The target here is the pyocin activator protein PrtN from an unclassified Roseateles, a member of a family known for switching on pyocin genes; the sequence used may be only one domain of it. The binder is a 77-residue helical minibinder. Everything said here about structure and binding comes from computation, and none of it has been measured in the lab.

Target sequence: MSSADVPNSADDAVIAQFLLEKYGSLLGRQALAEVLRFPTPEAFDRHLQRGHLDLPVVKFQGRRGVYVLATDVARYLVRSSRSGEAATA

Starting binder sequence: SYVNLAGASMEYILMLFIFILIKDGKGESKVAKLLKSLLKARVGEKKVKELVRIVESGDDEAAEKFMEEVAEEARRQ

The predicted pose of the binder on its target:
Amino acid sequence: MSSADVPNSADDAVIAQFLLEKYGSLLGRQALAEVLRFPTPEAFDRHLQRGHLDLPVVKFQGRRGVYVLATDVARYLVRSSRSGEAATA
Amino acid sequence: SYVNLAGASMEYILMLFIFILIKDGKGESKVAKLLKSLLKARVGEKKVKELVRIVESGDDEAAEKFMEEVAEEARRQ
């Protein structure tokens, strides 16, 4: 999608604020599994690996693991909950 | 029983995060009030007050059942 506008609705902002306060600006696999309600971090890993989660992953040089920005998790939750809303055109 | 929030309704997500904040002792925090305001706009003040009452009672099973019921009602609309 080449939209020039990234949604910053009140939903996005408030959910991001919750995640920032609870988990910090970067969520690792344990926190991601908890927030997204996967039964284990391994289940989260499998869904991410198979492309079932449209989450922009951040990788750090010299560090193992997958991280996602809290703001991107918030955006994902809002977008997936409103599967028809942003696509109305 | 595998449960994930991908595709979960906004009502359920908001209620879950309010539940988490209340359990953390942060039910009157700024972010909790913002989440309650968003939820109120979606399901009305009575549902928000009832969620808070159930969560504060400590009956986590009742809270989860209530959240599922409210989200299901909202989906049917």

Numbering is sequential along each chain. The starting design lays its N-terminal loop and first two helices against the target. In the loop, binder L5 pairs backbone to backbone with target L36 and packs on L36, R37 and L77, while N4 packs on F38. On helix 1, M10 sits on target I15, V78 and S81, and F17 fills a greasy patch made by I15, F18, V35 and L77. On helix 2, L34, L35 and L38 line up along target V14, with L38 also reaching A10. Charged pairs frame this core: binder D24 with target K22, R42 with D11, and E64, from helix 4, with R37.

Trial 1 is L34F, on helix 2. L34 packs on target V14. The L34F change is predicted to hurt binding, and by a wide margin, so the starting design remains the working design. F34 still packs on V14, so the contact list doesn't explain the drop; the bulk of the aromatic ring is a possible cause.

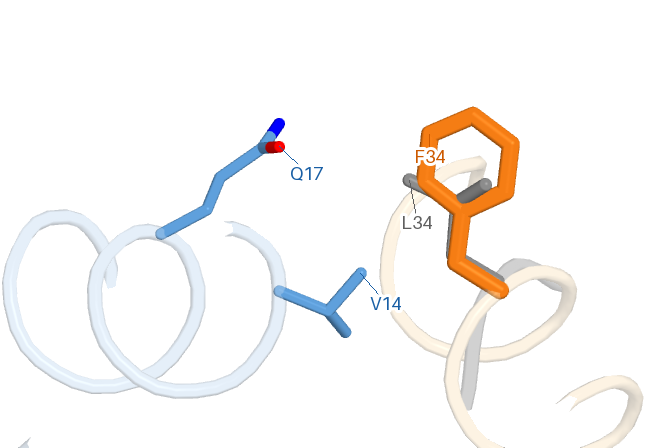
L34F beside target V14 and Q17, with the old side chain in gray, the new one in orange and the target's residues in blue. Dashes in these pictures mark polar contacts in a single prediction; the description keeps to bonds found in a majority of the models.

Trial 2 is V31L, one helical turn before L34. V31 packs on target Q17 and F18. V31L, binder against the target: a predicted regression from the working design, which stays as it is. L31 keeps both contacts, but elsewhere F17 loses L77 and L34 loses V14, while M10 picks up D11. The larger side chain probably disturbs its neighbors more than it helps locally.

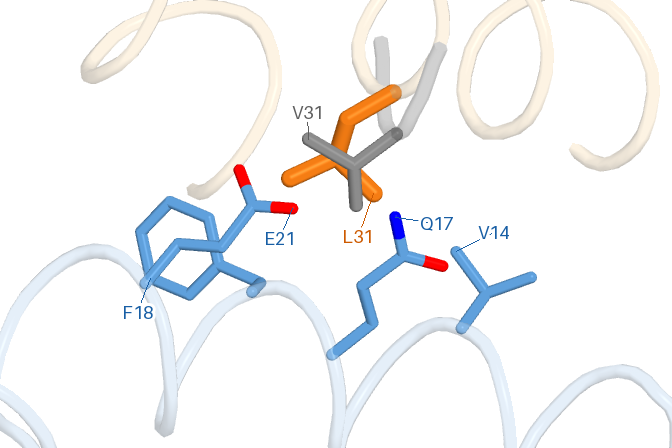
V31L on helix 2, with target V14, Q17, F18 and E21.

Trial 3 is L5Y, in the N-terminal loop. Besides its backbone pairing with target L36, L5 packs on L36, R37 and L77. What L5Y does to predicted binding, relative to the working design, is essentially nothing, and the swap is not kept. Y5 holds the backbone pairing and L36, but trades R37 and L77 for F38 and L53. G7 also loses its backbone H-bond to S80, and binder E11 now sits near target E85, a like charge. The new aromatic contact with F38 may offset these losses.

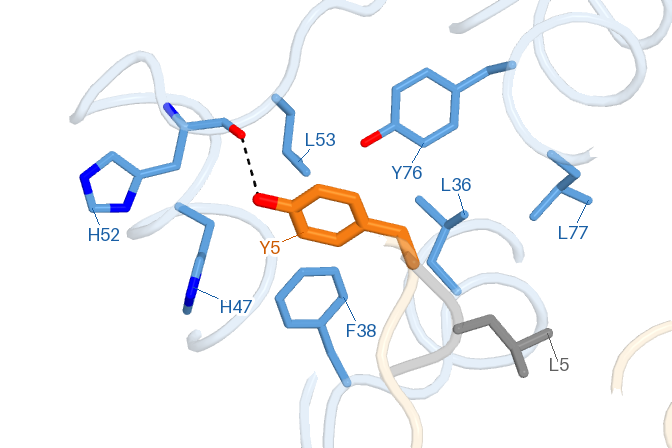
L5Y in the binder's loop, with target L36, F38, H47, H52, L53, Y76 and L77.

Trial 4 is L16Y, on helix 1. L16 packs on target R37. L16Y and its consequence for complex formation: a predicted gain, so Y16 joins the working design. Y16 still packs on R37 and its side chain adds an H-bond to the backbone of target E34; nearby, binder Y12 gains an H-bond to R37. The likely reason is that tyrosine brings a polar group as well as a ring, where leucine offers only grease.

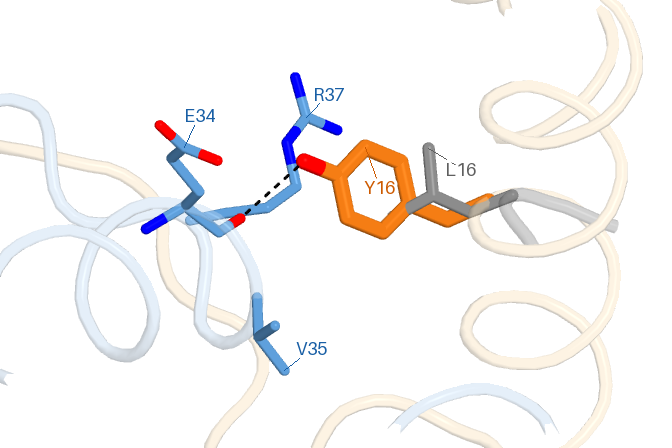
L16Y on helix 1, with target E34, V35 and R37.

Trial 5 is L34I, back on helix 2, where L34 packs on target V14. The L34I variant looks like a worse binder than the working design, by prediction, and is dropped. I34 still packs on V14, though neighboring L35 loses its contact with F18. Isoleucine is as greasy as leucine and the same size, so the branched shape close to the backbone is the likelier problem.

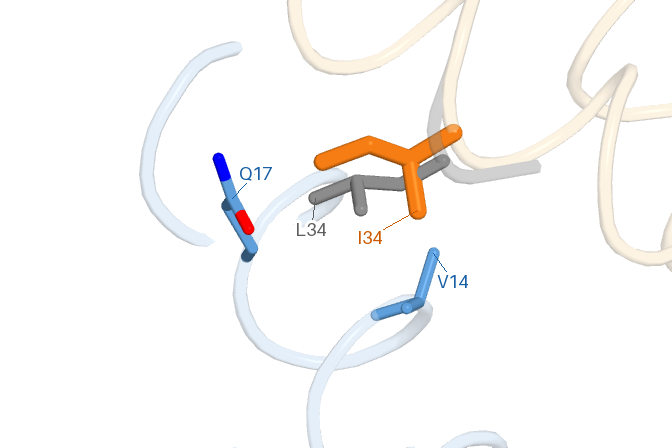
L34I on helix 2, with target V14 and Q17.

Trial 6 is F17Y, on helix 1. F17 packs on target I15, F18, V35 and L77. The F17Y change is predicted to be neutral for binding, and F17 stays. Y17 gives up I15 but keeps the other three and adds a side-chain H-bond to the backbone of V35. Elsewhere, L38 gains A10 and L5 loses L77. The added H-bond plausibly pays for the polar group's place in a greasy patch.

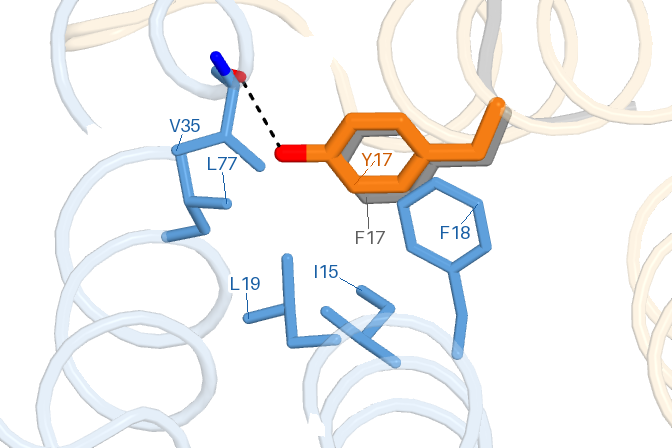
F17Y on helix 1, with target I15, F18, L19, V35 and L77.

Trial 7 is D24N, near the end of helix 1. D24 forms a salt bridge with target K22. D24N, binder against the target: a predicted regression from the working design, which keeps D24. N24 only grazes K22, and Y2, far off in the loop, stops packing on F38. Asparagine is close to aspartate in size but has no charge, so losing the attraction to lysine is the likely cost.

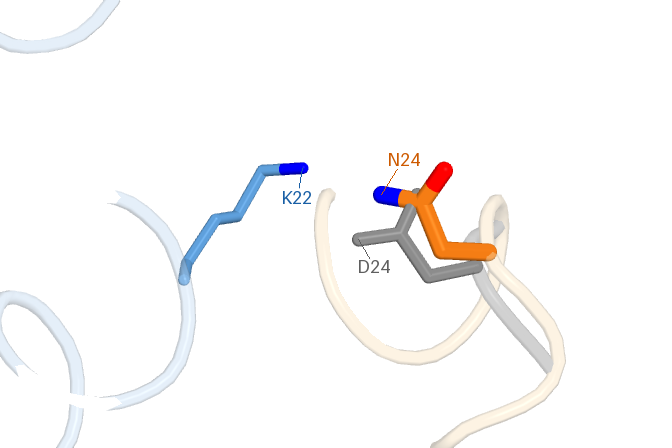
D24N near target K22.

Trial 8 is R42L, on helix 2. R42 forms a salt bridge with target D11. What R42L does to predicted binding, relative to the working design, is reduce it, and R42 stays. L42 makes no lasting contact with the target. An uncharged leucine can't answer the aspartate, which probably accounts for the loss.

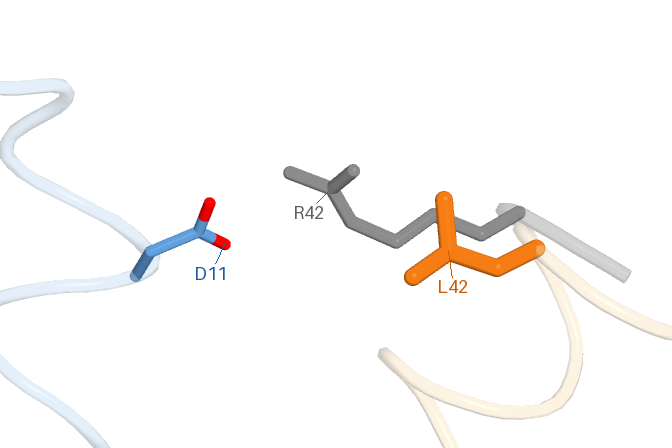
R42L near target D11.

Trial 9 is M10V, at the start of helix 1. M10 packs on target I15, V78 and S81. M10V and its consequence for complex formation: a predicted loss, so M10 stays. V10 just brushes D11 and S81, and Y2 loses F38, while L38 gains A10. Valine is shorter than methionine and probably can't fill the same space.

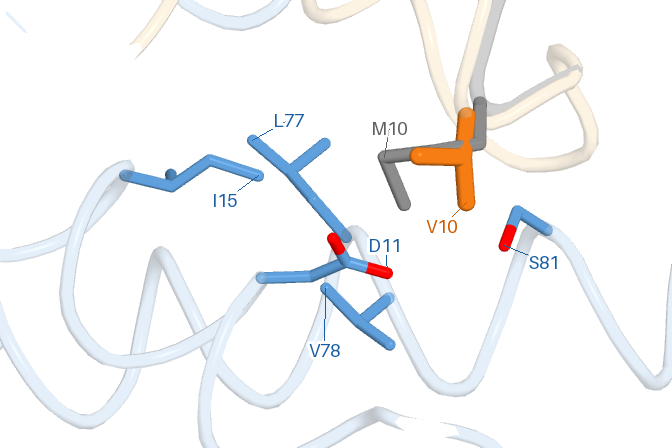
M10V on helix 1, with target D11, I15, L77, V78 and S81.

Trial 10 is V3W, in the loop. V3 makes only glancing contact with target R37 and F38. The V3W variant looks like neither a better nor a worse binder than the working design, again by prediction, and V3 stays. W3 spreads over L36, R37, F38 and P39, but lightly, and Y2 loses F38. A big ring that never settles into close contact likely has little to add.

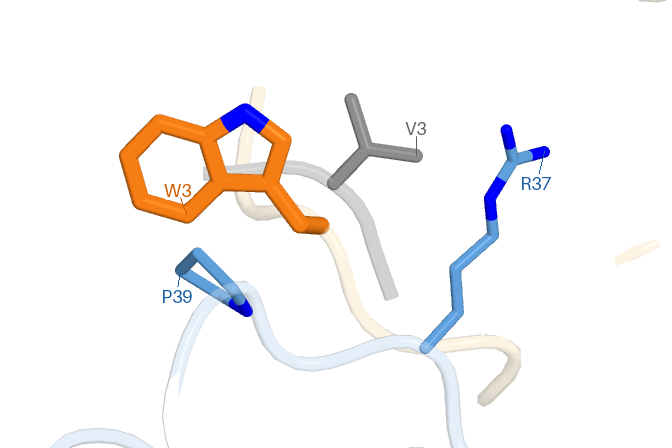
V3W in the binder's loop, with target R37 and P39.

Trial 11 is Y2N, next door in the loop. Y2 packs on target F38, P39 and H47, with an H-bond to H47. The Y2N change is predicted to be neutral for binding, and Y2 stays. N2 merely grazes R37, while L38 gains A10. So much lost contact at so little predicted cost suggests that this end of the loop contributes weakly.

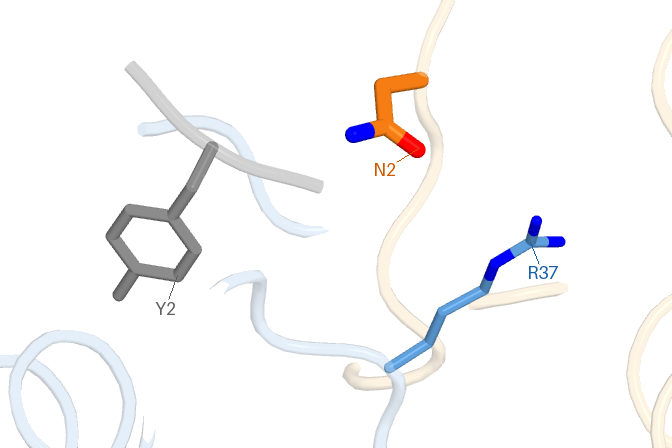
Y2N near target R37, with the old binder laid onto the new pose.

Trial 12 is F19R, on helix 1. F19 has no lasting contact with the target. F19R, binder against the target: a predicted improvement on the working design, which now carries R19 alongside Y16. The contacts don't explain it: R19 lies near target R37, a like charge that should count against it, and L5 loses L77. One possibility is that arginine simply suits a spot where phenylalanine has nothing to pack on.

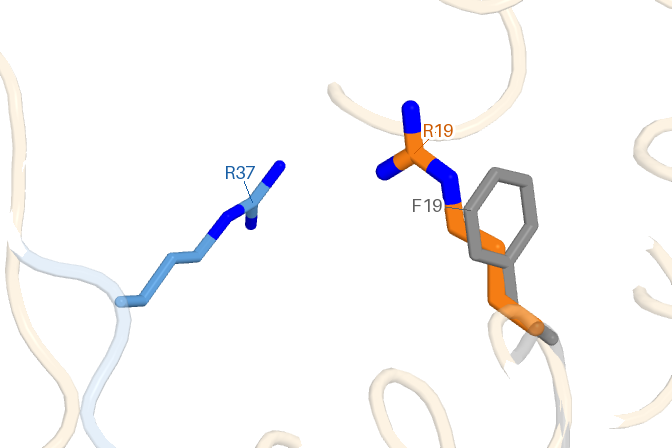
F19R on helix 1, with target R37.

Trial 13 is E11K, on helix 1. E11 sits close to target E85, a like charge. What E11K does to predicted binding, relative to the working design, is reduce it, and E11 stays. K11 finds no lasting contact, not even with E85. Elsewhere Y2 loses R37, G7 loses its backbone H-bond to S80 and M10 loses I15. Opposite charges alone evidently don't secure a pairing here, though why the neighbors shift is unclear.

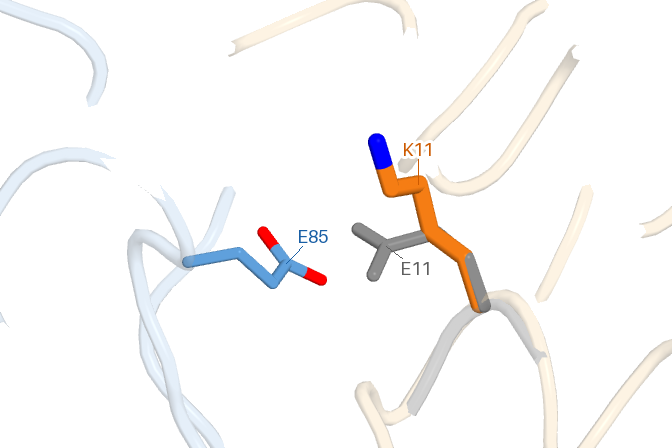
E11K on helix 1, with target E85.

Trial 14 is E72W, on helix 4. E72 has no lasting contact with the target. E72W and its consequence for complex formation: no predicted difference, and E72 stays. W72 makes no lasting contact either, which fits the flat result.

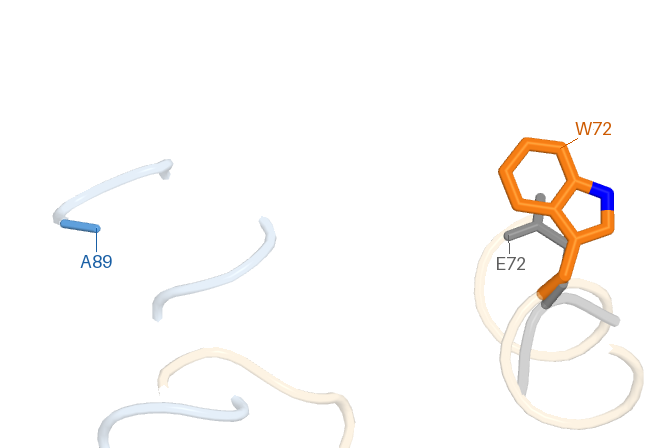
E72W on helix 4, with target A89.

Trial 15 is M10V again, now with R19 in place. M10 still packs on target I15, V78 and S81. The M10V variant looks, by prediction, like a worse binder than the working design, and M10 stays. V10 again only skims D11 and S81; L14 picks up I15 and Y2 loses R37. The shorter side chain remains the likely reason.

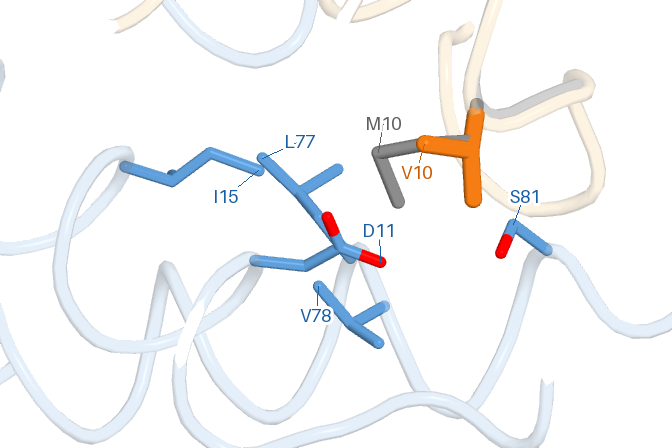
M10V in the R19 background, with target D11, I15, L77, V78 and S81.

Trial 16 is L34K, at the helix 2 position that packs on target V14. The L34K change is predicted to be neutral for binding, and L34 stays. K34 still packs on V14 and adds an H-bond to Q17. Lysine's long, flexible chain can probably lie along V14 while its charged end finds a polar partner.

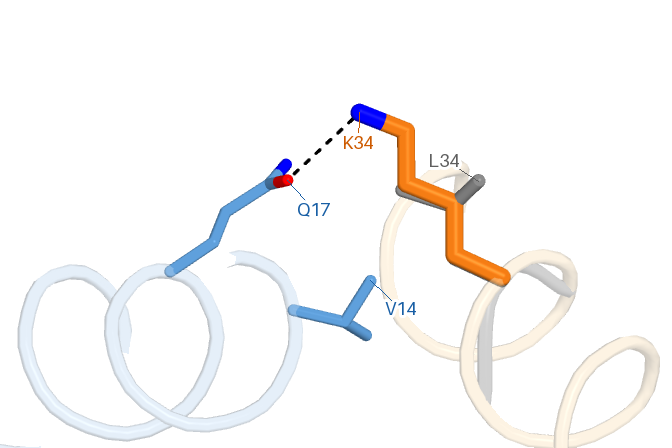
L34K on helix 2, with target V14 and Q17.

Trial 17 is Y2N, also repeated with R19 in place. Y2 now packs on target R37, F38 and P39, and its side chain H-bonds to the backbone of R37. Y2N, binder against the target: no predicted change from the working design, which keeps Y2. N2 has no lasting contact, so the tyrosine's contacts again seem to be worth little.

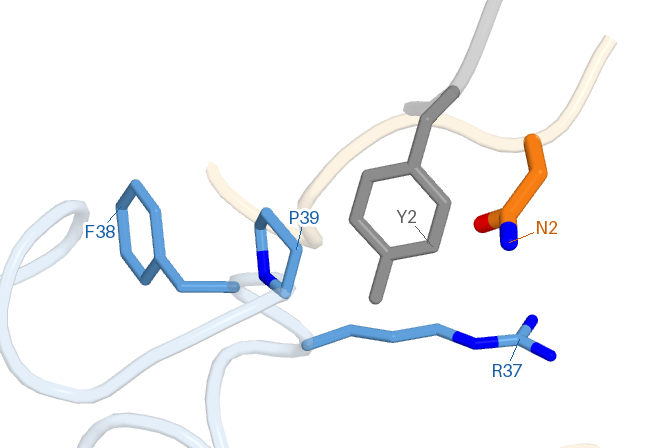
Y2N in the R19 background, with target R37, F38 and P39.

Trial 18 is E64Q, on helix 4. E64 forms a salt bridge with target R37. What E64Q does to predicted binding, relative to the working design, is essentially nothing, and E64 stays. Q64 replaces the salt bridge with an H-bond to R37, and L5 regains L77. Keeping a polar partner for the arginine is probably enough here.

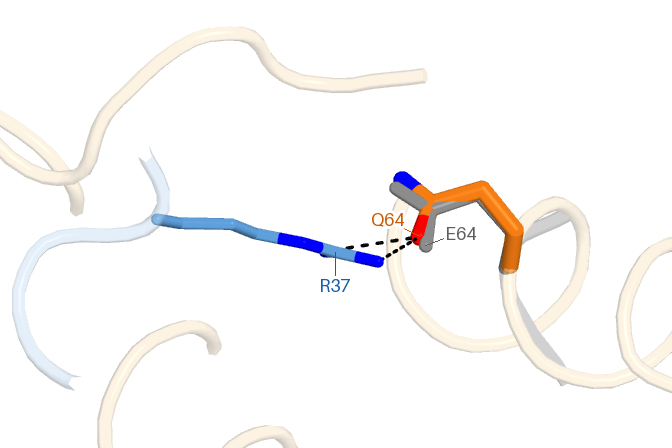
E64Q on helix 4, with target R37.

The best design overall is the start plus L16Y and F19R, and it is predicted to bind far better than the start.

Final binder sequence: SYVNLAGASMEYILMYFIRILIKDGKGESKVAKLLKSLLKARVGEKKVKELVRIVESGDDEAAEKFMEEVAEEARRQ

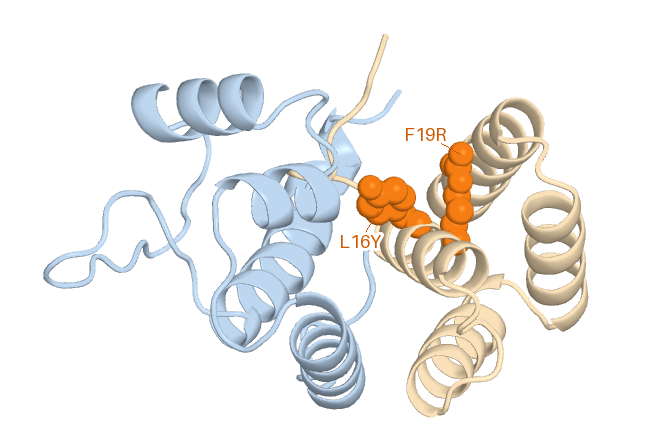
The whole final complex, with the target in pale blue, the binder in pale orange and the changed side chains, Y16 and R19, as orange spheres.

The predictions favor a binder that covers this target's greasy strip and answers the charges around it. Against I15, V78 and S81, position 10 wants a long, flexible methionine; valine falls short in both backgrounds. Position 17 needs a large aromatic, and phenylalanine and tyrosine serve equally. Against V14, position 34 accepts leucine or lysine, but not isoleucine or, worse, phenylalanine; position 31 prefers valine to leucine.

Beside R37 and E34, tyrosine at 16 beats leucine, pairing ring contact with an H-bond. Arginine at 19 is also favored, but for no reason the contacts show, and it is tested only with Y16 present. At the edges, D24 facing K22 and R42 facing D11 should keep their charges, while position 64 needs only a polar partner for R37. Positions 2, 3 and 5 tolerate change, as does 72, which lies off the interface.

The things to avoid are uncharged replacements at 24 and 42, extra bulk at 31, an aromatic or branched residue at 34, and lysine at 11, even with E85 close by.